Side-chain changes in a nanobody designed against a STAS/SEC14 domain-containing protein

The target is a STAS/SEC14 domain-containing protein from Hymenobacteraceae, possibly one domain of it: MLYEDEIVQIQLDRQAAVLQLTFLQTPTLEQFRNGYRLAIDRAVAKNVRLWITDAQKIKAMLPENQVWLKQNMAQLFTSSQLRKFAIVMAPECFVMTNPNKVYEKPTPETENASPIKVHFDKEAAVEWLLTN

The starting nanobody, numbered sequentially rather than by an antibody scheme: QVQLVESGGGSVQPGESLRLSCQASGRLSDFFLVAWYRQAPGKQRELVARIARSLNIYYGDSAWGRFTISRDNTRNTVYLQMTSLNVEDTAVYYCNGLIVDLGNVVRKDEYWGRGTQVTVSS

This is the structural model for those sequences.
Amino acid sequence: MLYEDEIVQIQLDRQAAVLQLTFLQTPTLEQFRNGYRLAIDRAVAKNVRLWITDAQKIKAMLPENQVWLKQNMAQLFTSSQLRKFAIVMAPECFVMTNPNKVYEKPTPETENASPIKVHFDKEAAVEWLLTN
Amino acid sequence: QVQLVESGGGSVQPGESLRLSCQASGRLSDFFLVAWYRQAPGKQRELVARIARSLNIYYGDSAWGRFTISRDNTRNTVYLQMTSLNVEDTAVYYCNGLIVDLGNVVRKDEYWGRGTQVTVSS
Repeated sequence: MLYEDEIVQIQLDRQAAVLQLTFLQTPTLEQFRNGYRLAIDRAVAKNVRLWITDAQKIKAMLPENQVWLKQNMAQLFTSSQLRKFAIVMAPECFVMTNPNKVYEKPTPETENASPIKVHFDKEAAVEWLLTN
Repeated sequence: QVQLVESGGGSVQPGESLRLSCQASGRLSDFFLVAWYRQAPGKQRELVARIARSLNIYYGDSAWGRFTISRDNTRNTVYLQMTSLNVEDTAVYYCNGLIVDLGNVVRKDEYWGRGTQVTVSS
């Protein structure tokens, strides 16, 4: 169930239907997308319901990759059993991207109900992911 | 190292109160989530209340408005204060704990206590 290379780790728990994708360093454009493709393939194959990406070590987030990710996650939510997606990033990295172009901005009514949530604290992300 | 032991069960009359305790043998702060479940005879086990290490709380429908969960890391104990008890609250109450490695959240360890009986009868 575990995949690992110099850029990413992919960890799966089939019983809890949880996938964790970890970026071990700042990826190139292609390494980012390849890491996500590998994780998406495993998420579909194993009927993953909960997803967390640990991107805390990423120092630069390319805006085109964030648009690509949003499109792929939207597709995955409609075509699979995925219910919640969390991404944990360094706060300075989030400001460096354009969040209005990359992530759907939650309204007050949807903030805790959104299936996609950006976090700056991994404990908070895991709590959100494993509850509700 | 890791045990959860319930106490405080017993027999009470309708309308009375009980406080259940769940004591961890190790550090309670190692538990990411602690929950109370209950199982009445012939019924499925149901979530009563859950408290996270962050102190965020969730109450199941059966507990809402009547029960209070709390967490005291210095005493290594999670409490369930039950008030306004009625006959439908008769069950074995179980403490459940979840330990999560934040470096690898897919490796979760789940622990159950033996349970404590609560009986509500005239």

All structures and binding effects described here are computed predictions, not experimental measurements.

The first candidate carries N104P and V106R in CDR3, where Asn104 rests against target Gln11 and Val106 against target Leu12, Asp13 and Val18. It ranks far worse than the starting design. No reliable pose emerges; proline may distort the loop, or arginine may not fit a site suited to valine.

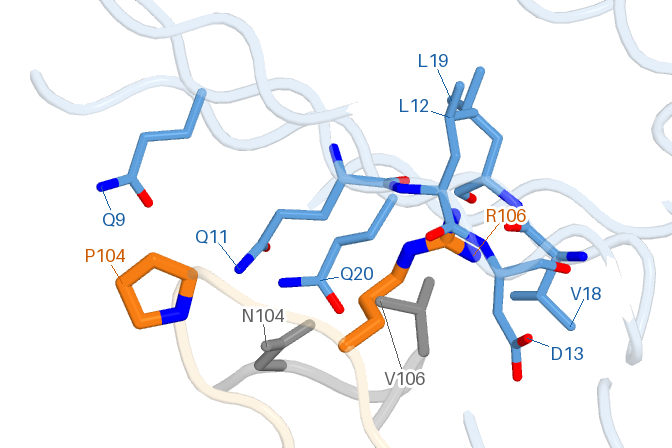
N104P and V106R are overlaid on the starting pose near target Gln11, Asp13 and Val18, with old side chains gray, new ones orange and target residues blue. Only one of the repeated predictions is pictured each time, with dashes for its possible hydrogen bonds; the description keeps to bonds found in a majority of the models.

N104D and V105T alter Asn104, beside target Gln11, and Val105, which touches target Gln20 and Val126 and makes a backbone hydrogen bond to that glutamine. The pair ranks far worse than the start and cannot be placed with confidence. Added charge or a hydroxyl in a partly nonpolar site could be responsible.

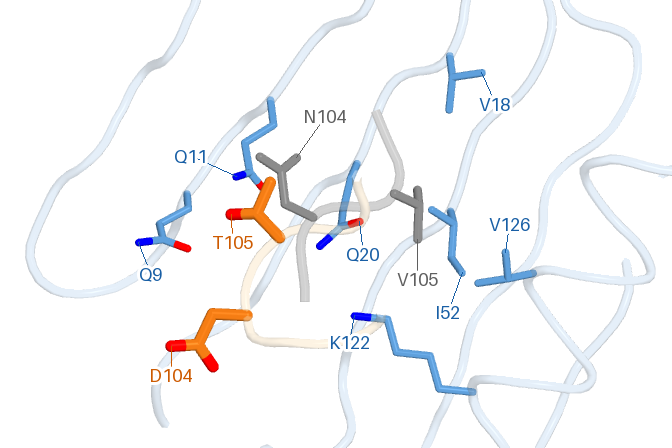
N104D and V105T are overlaid on the starting pose near target Gln11, Gln20 and Val126.

L33F and K108R replace CDR1 Leu33, which touches target Thr131, and CDR3 Lys108, which touches target Leu130. This candidate ranks better and becomes the best design so far. Phe33 lies against target Glu127 and Leu130, while Arg108 keeps the leucine contact and adds a salt bridge to target Asp13. Binder Arg50 loses contact with target Thr131. The broader ring, the charge pairing or both may explain the gain.

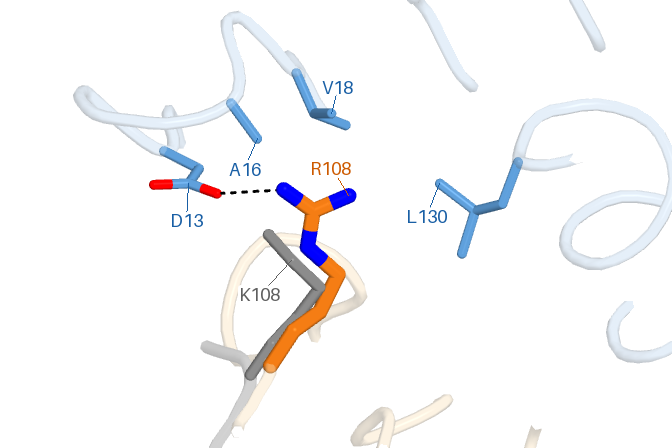
K108R is shown with target Asp13, Val18 and Leu130.

On that background, I57T changes a CDR2 residue with no persistent target contact, and R108G changes the arginine that reaches target Asp13 and Leu130. The result ranks worse. Gly108 only grazes the aspartate, binder Gly103 and Val105 lose their backbone hydrogen bonds to target Gln20, and binder Asn104 leaves target Gln11. This suggests that the arginine helps anchor the rest of CDR3.

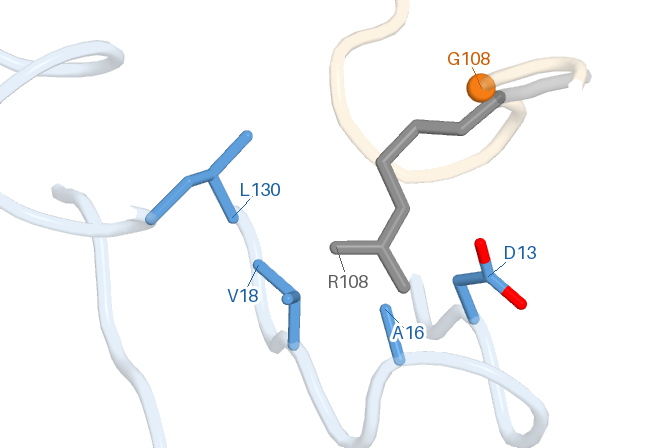
R108G is shown with target Asp13, Val18 and Leu130.

F32W and A52V enlarge CDR1 Phe32, which lies along target helix residues Glu123, Val126 and Glu127, and CDR2 Ala52, which also meets target Glu127. The candidate ranks far worse than the best design so far. It has no dependable pose, perhaps because there is little spare room against the helix.

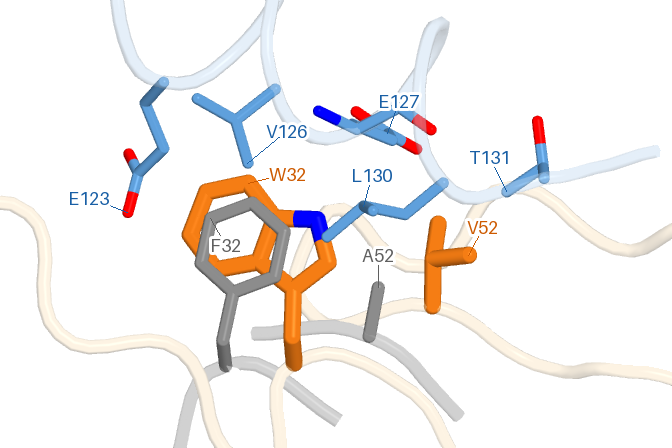
F32W and A52V appear beside target Glu123, Val126 and Glu127.

Next come S54T and N104Y. Ser54 in CDR2 hydrogen-bonds to target Glu127, and Asn104 touches target Gln11. Together the changes rank far worse. Both new residues keep those contacts and Thr54 adds packing against the glutamate, although binder Val105 stops packing against target Gln20. These small shifts do not explain so large a drop.

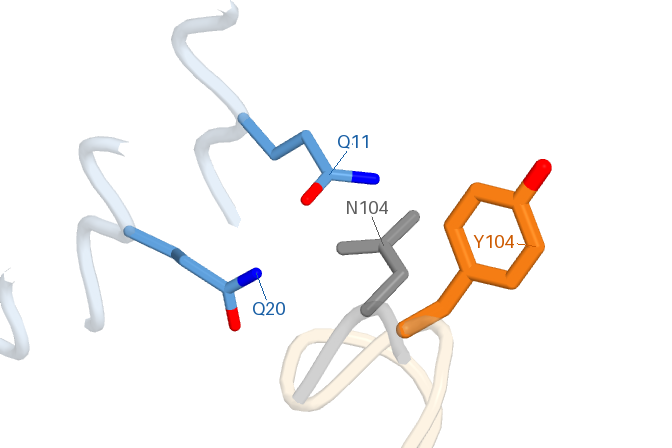
N104Y is shown with target Gln11 and Gln20.

N56M and V106M put methionine in place of CDR2 Asn56, a hydrogen-bond partner of target Glu127, and Val106, which sits against target Gln11, Leu12, Asp13 and Val18. This combination ranks far worse, and its placement is uncertain. Methionine cannot donate asparagine's hydrogen bond and may be too long for the valine site.

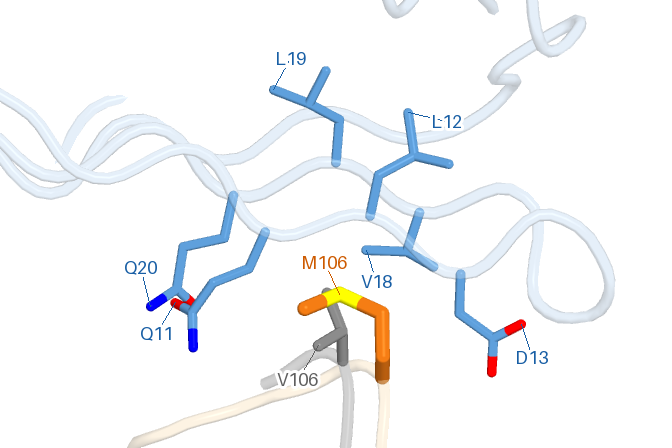
V106M appears among target Gln11, Leu12, Asp13 and Val18.

G103P and V105I change CDR3 residues that make backbone hydrogen bonds to target Gln20, with Val105 also touching target Val126. The candidate ranks better, and both changes are carried forward. The bonds persist, Pro103 adds a backbone hydrogen bond to target Lys122, and binder Asn104 gains a hydrogen bond to target Gln11. Ile105 reaches target Val18, Ile52 and Val126. Proline plausibly stiffens the loop, while isoleucine may better fill the hydrophobic patch between the target's strands and helix.

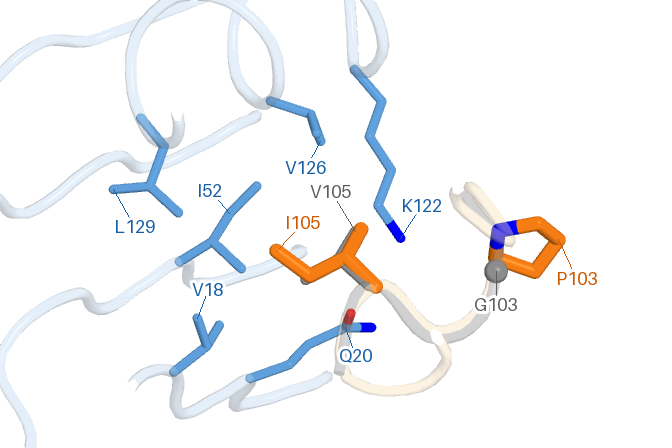
G103P and V105I are shown with target Val18, Gln20, Ile52, Lys122 and Val126.

S54N and P103N replace the serine bonded to target Glu127 and the proline bonded to target Gln20 and Lys122. Against the updated best design so far, the pair ranks far worse. Asn54 keeps its hydrogen bond, but Asn103 retains only the link to target Gln20. A looser loop may contribute, as may extra bulk at position 54.

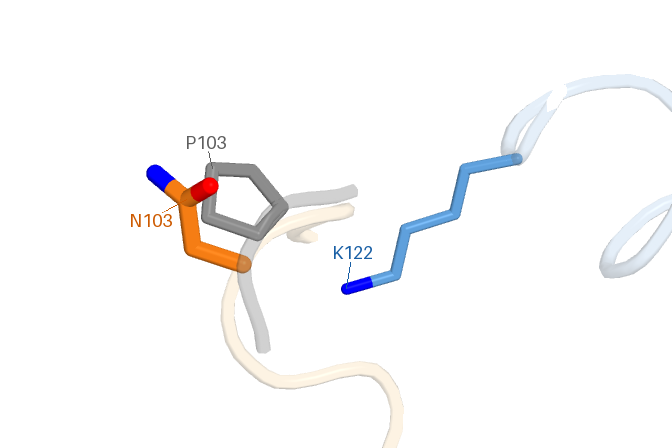
P103N is shown beside target Lys122.

P103D and I105V change the same proline and shorten the isoleucine that touches target Val18, Ile52 and Val126. This candidate ranks worse. Both positions still bond to target Gln20, but Asp103 lacks the bond to target Lys122, and Val105 packs only against target Val126. The losses fit the proposed roles of proline and isoleucine without separating them.

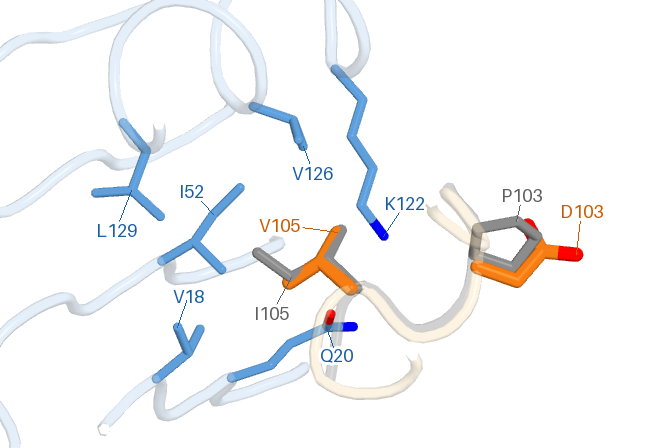
P103D and I105V appear with target Val18, Gln20, Ile52, Lys122 and Val126.

F33M is paired with L102G. Phe33 covers target Glu127 and Leu130, while CDR3 Leu102 touches target Glu123 and Val126 and makes a backbone hydrogen bond to target Lys122. The result ranks far worse. No trustworthy pose is found, possibly because both changes remove nonpolar surface that lay against the helix.

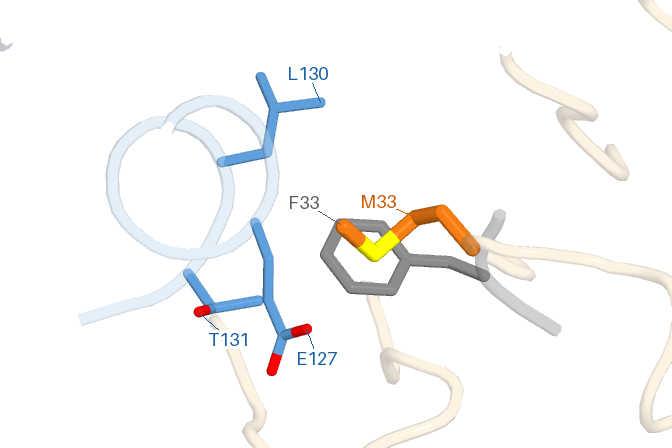
F33M is shown with target Glu127, Leu130 and Thr131.

S29D in CDR1 and Y58L in CDR2 alter residues with no sustained target contact. The candidate ranks better and takes over as the best design so far. Neither new residue engages the target steadily, but binder Arg50 gains a hydrogen bond to target Thr131. The benefit may be indirect, and the contacts do not show which change supplies it.

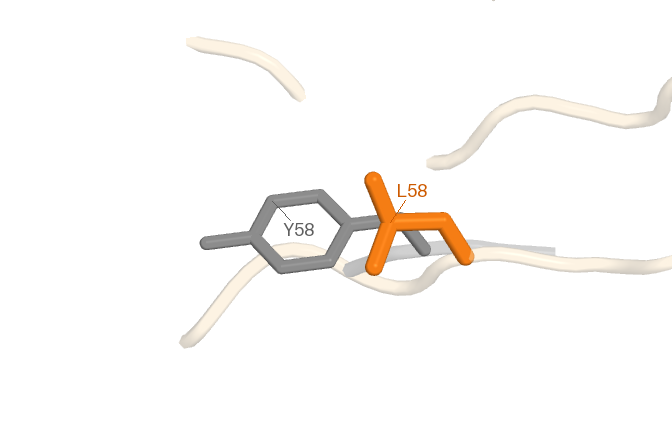
Y58L is shown with no target residue near enough to draw.

R50T and V106Y replace that CDR2 arginine, bonded to target Thr131, and the valine against target Gln11, Leu12, Asp13 and Val18. They rank far worse. Thr50 makes no lasting contact. Tyr106 hydrogen-bonds to target Gln11 but loses target Val18, and binder Asn104 no longer touches the glutamine. The lost arginine bond and crowding by the ring are both plausible causes.

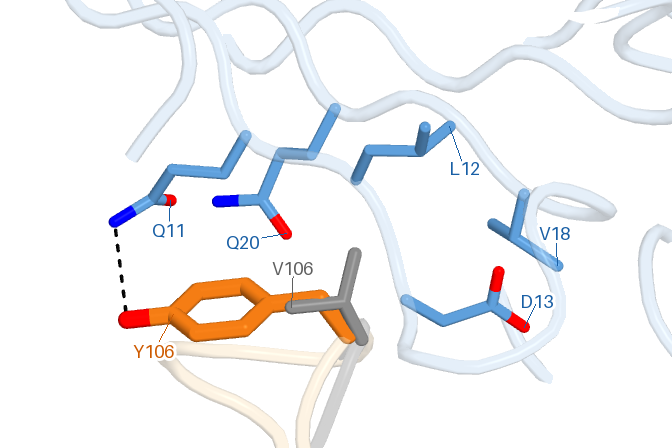
V106Y appears among target Gln11, Leu12, Asp13 and Val18.

N56G and L102F change Asn56, which bonds to and rests on target Glu127, and Leu102, which meets target Lys122, Glu123 and Val126. The candidate ranks far worse. Gly56 hardly reaches its glutamate, and Phe102 touches the same helix residues as leucine but loses the backbone hydrogen bond. Binder Asn104 and Ile105 also lose target Gln11 and Val18, respectively, suggesting that CDR3 shifts as CDR2 loses part of its hold.

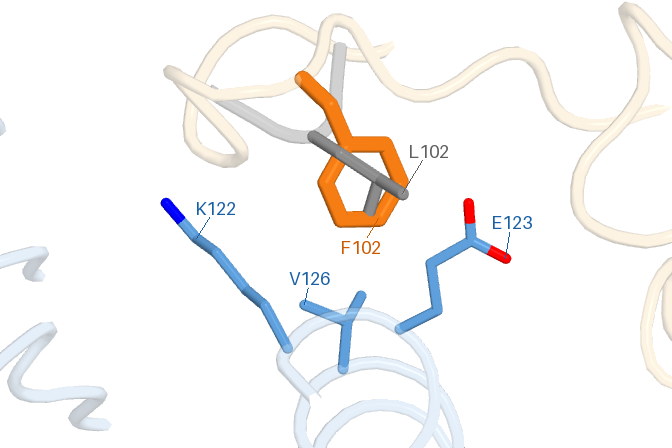
L102F is shown with target Lys122, Glu123 and Val126.

N56D and N104F replace the asparagines that contact target Glu127 and Gln11, respectively. This pair ranks far worse and yields no reliable pose. Asp56 would probably repel the glutamate, and an aromatic ring may suit position 104 poorly.

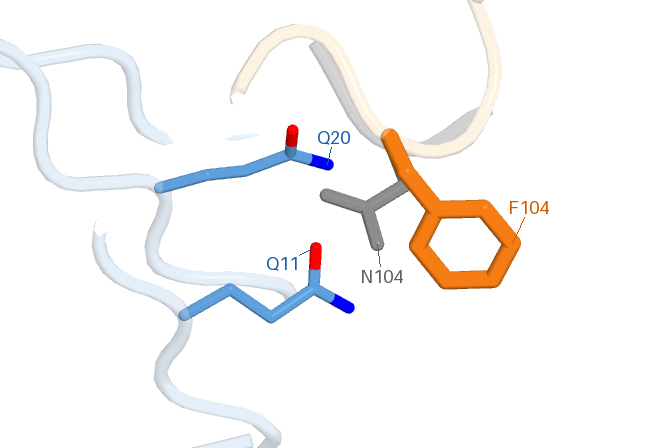
N104F is shown with target Gln11 and Gln20.

The overall best design carries S29D, L33F, Y58L, G103P, V105I and K108R. It ranks far better than the start and has a confidently predicted interface: QVQLVESGGGSVQPGESLRLSCQASGRLDDFFFVAWYRQAPGKQRELVARIARSLNILYGDSAWGRFTISRDNTRNTVYLQMTSLNVEDTAVYYCNGLIVDLPNIVRRDEYWGRGTQVTVSS

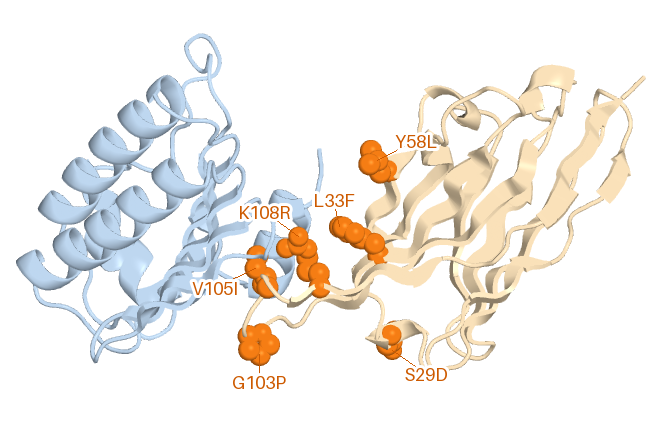
The final complex shows the target in pale blue and the nanobody in pale orange, with changed side chains as orange spheres.

Against this target, the predictions favor a CDR3 that spans strands and helix, with backbone hydrogen bonds to target Gln20 and Lys122. Its preferred side chains are aliphatic Leu102, rigid Pro103, small neutral Asn104, hydrophobic Ile105, compact Val106 and positive Arg108, which pairs with target Asp13. Along the helix, they favor aromatic binder Phe32 and Phe33, small Ala52, and the hydrogen-bond donors Ser54 and Asn56 facing target Glu127. Binder Arg53 pairs with target Glu123, and binder Arg50 reaches target Thr131. Binder Asp29 and Leu58 are favored together despite lacking steady contacts.

The predictions disfavor extra bulk at binder positions 32, 52, 54, 102 and 106, glycine at 102 or 108, and replacement of Arg50, Asn56, Pro103 or Asn104. Because every candidate carries paired changes, each single-position preference remains an inference.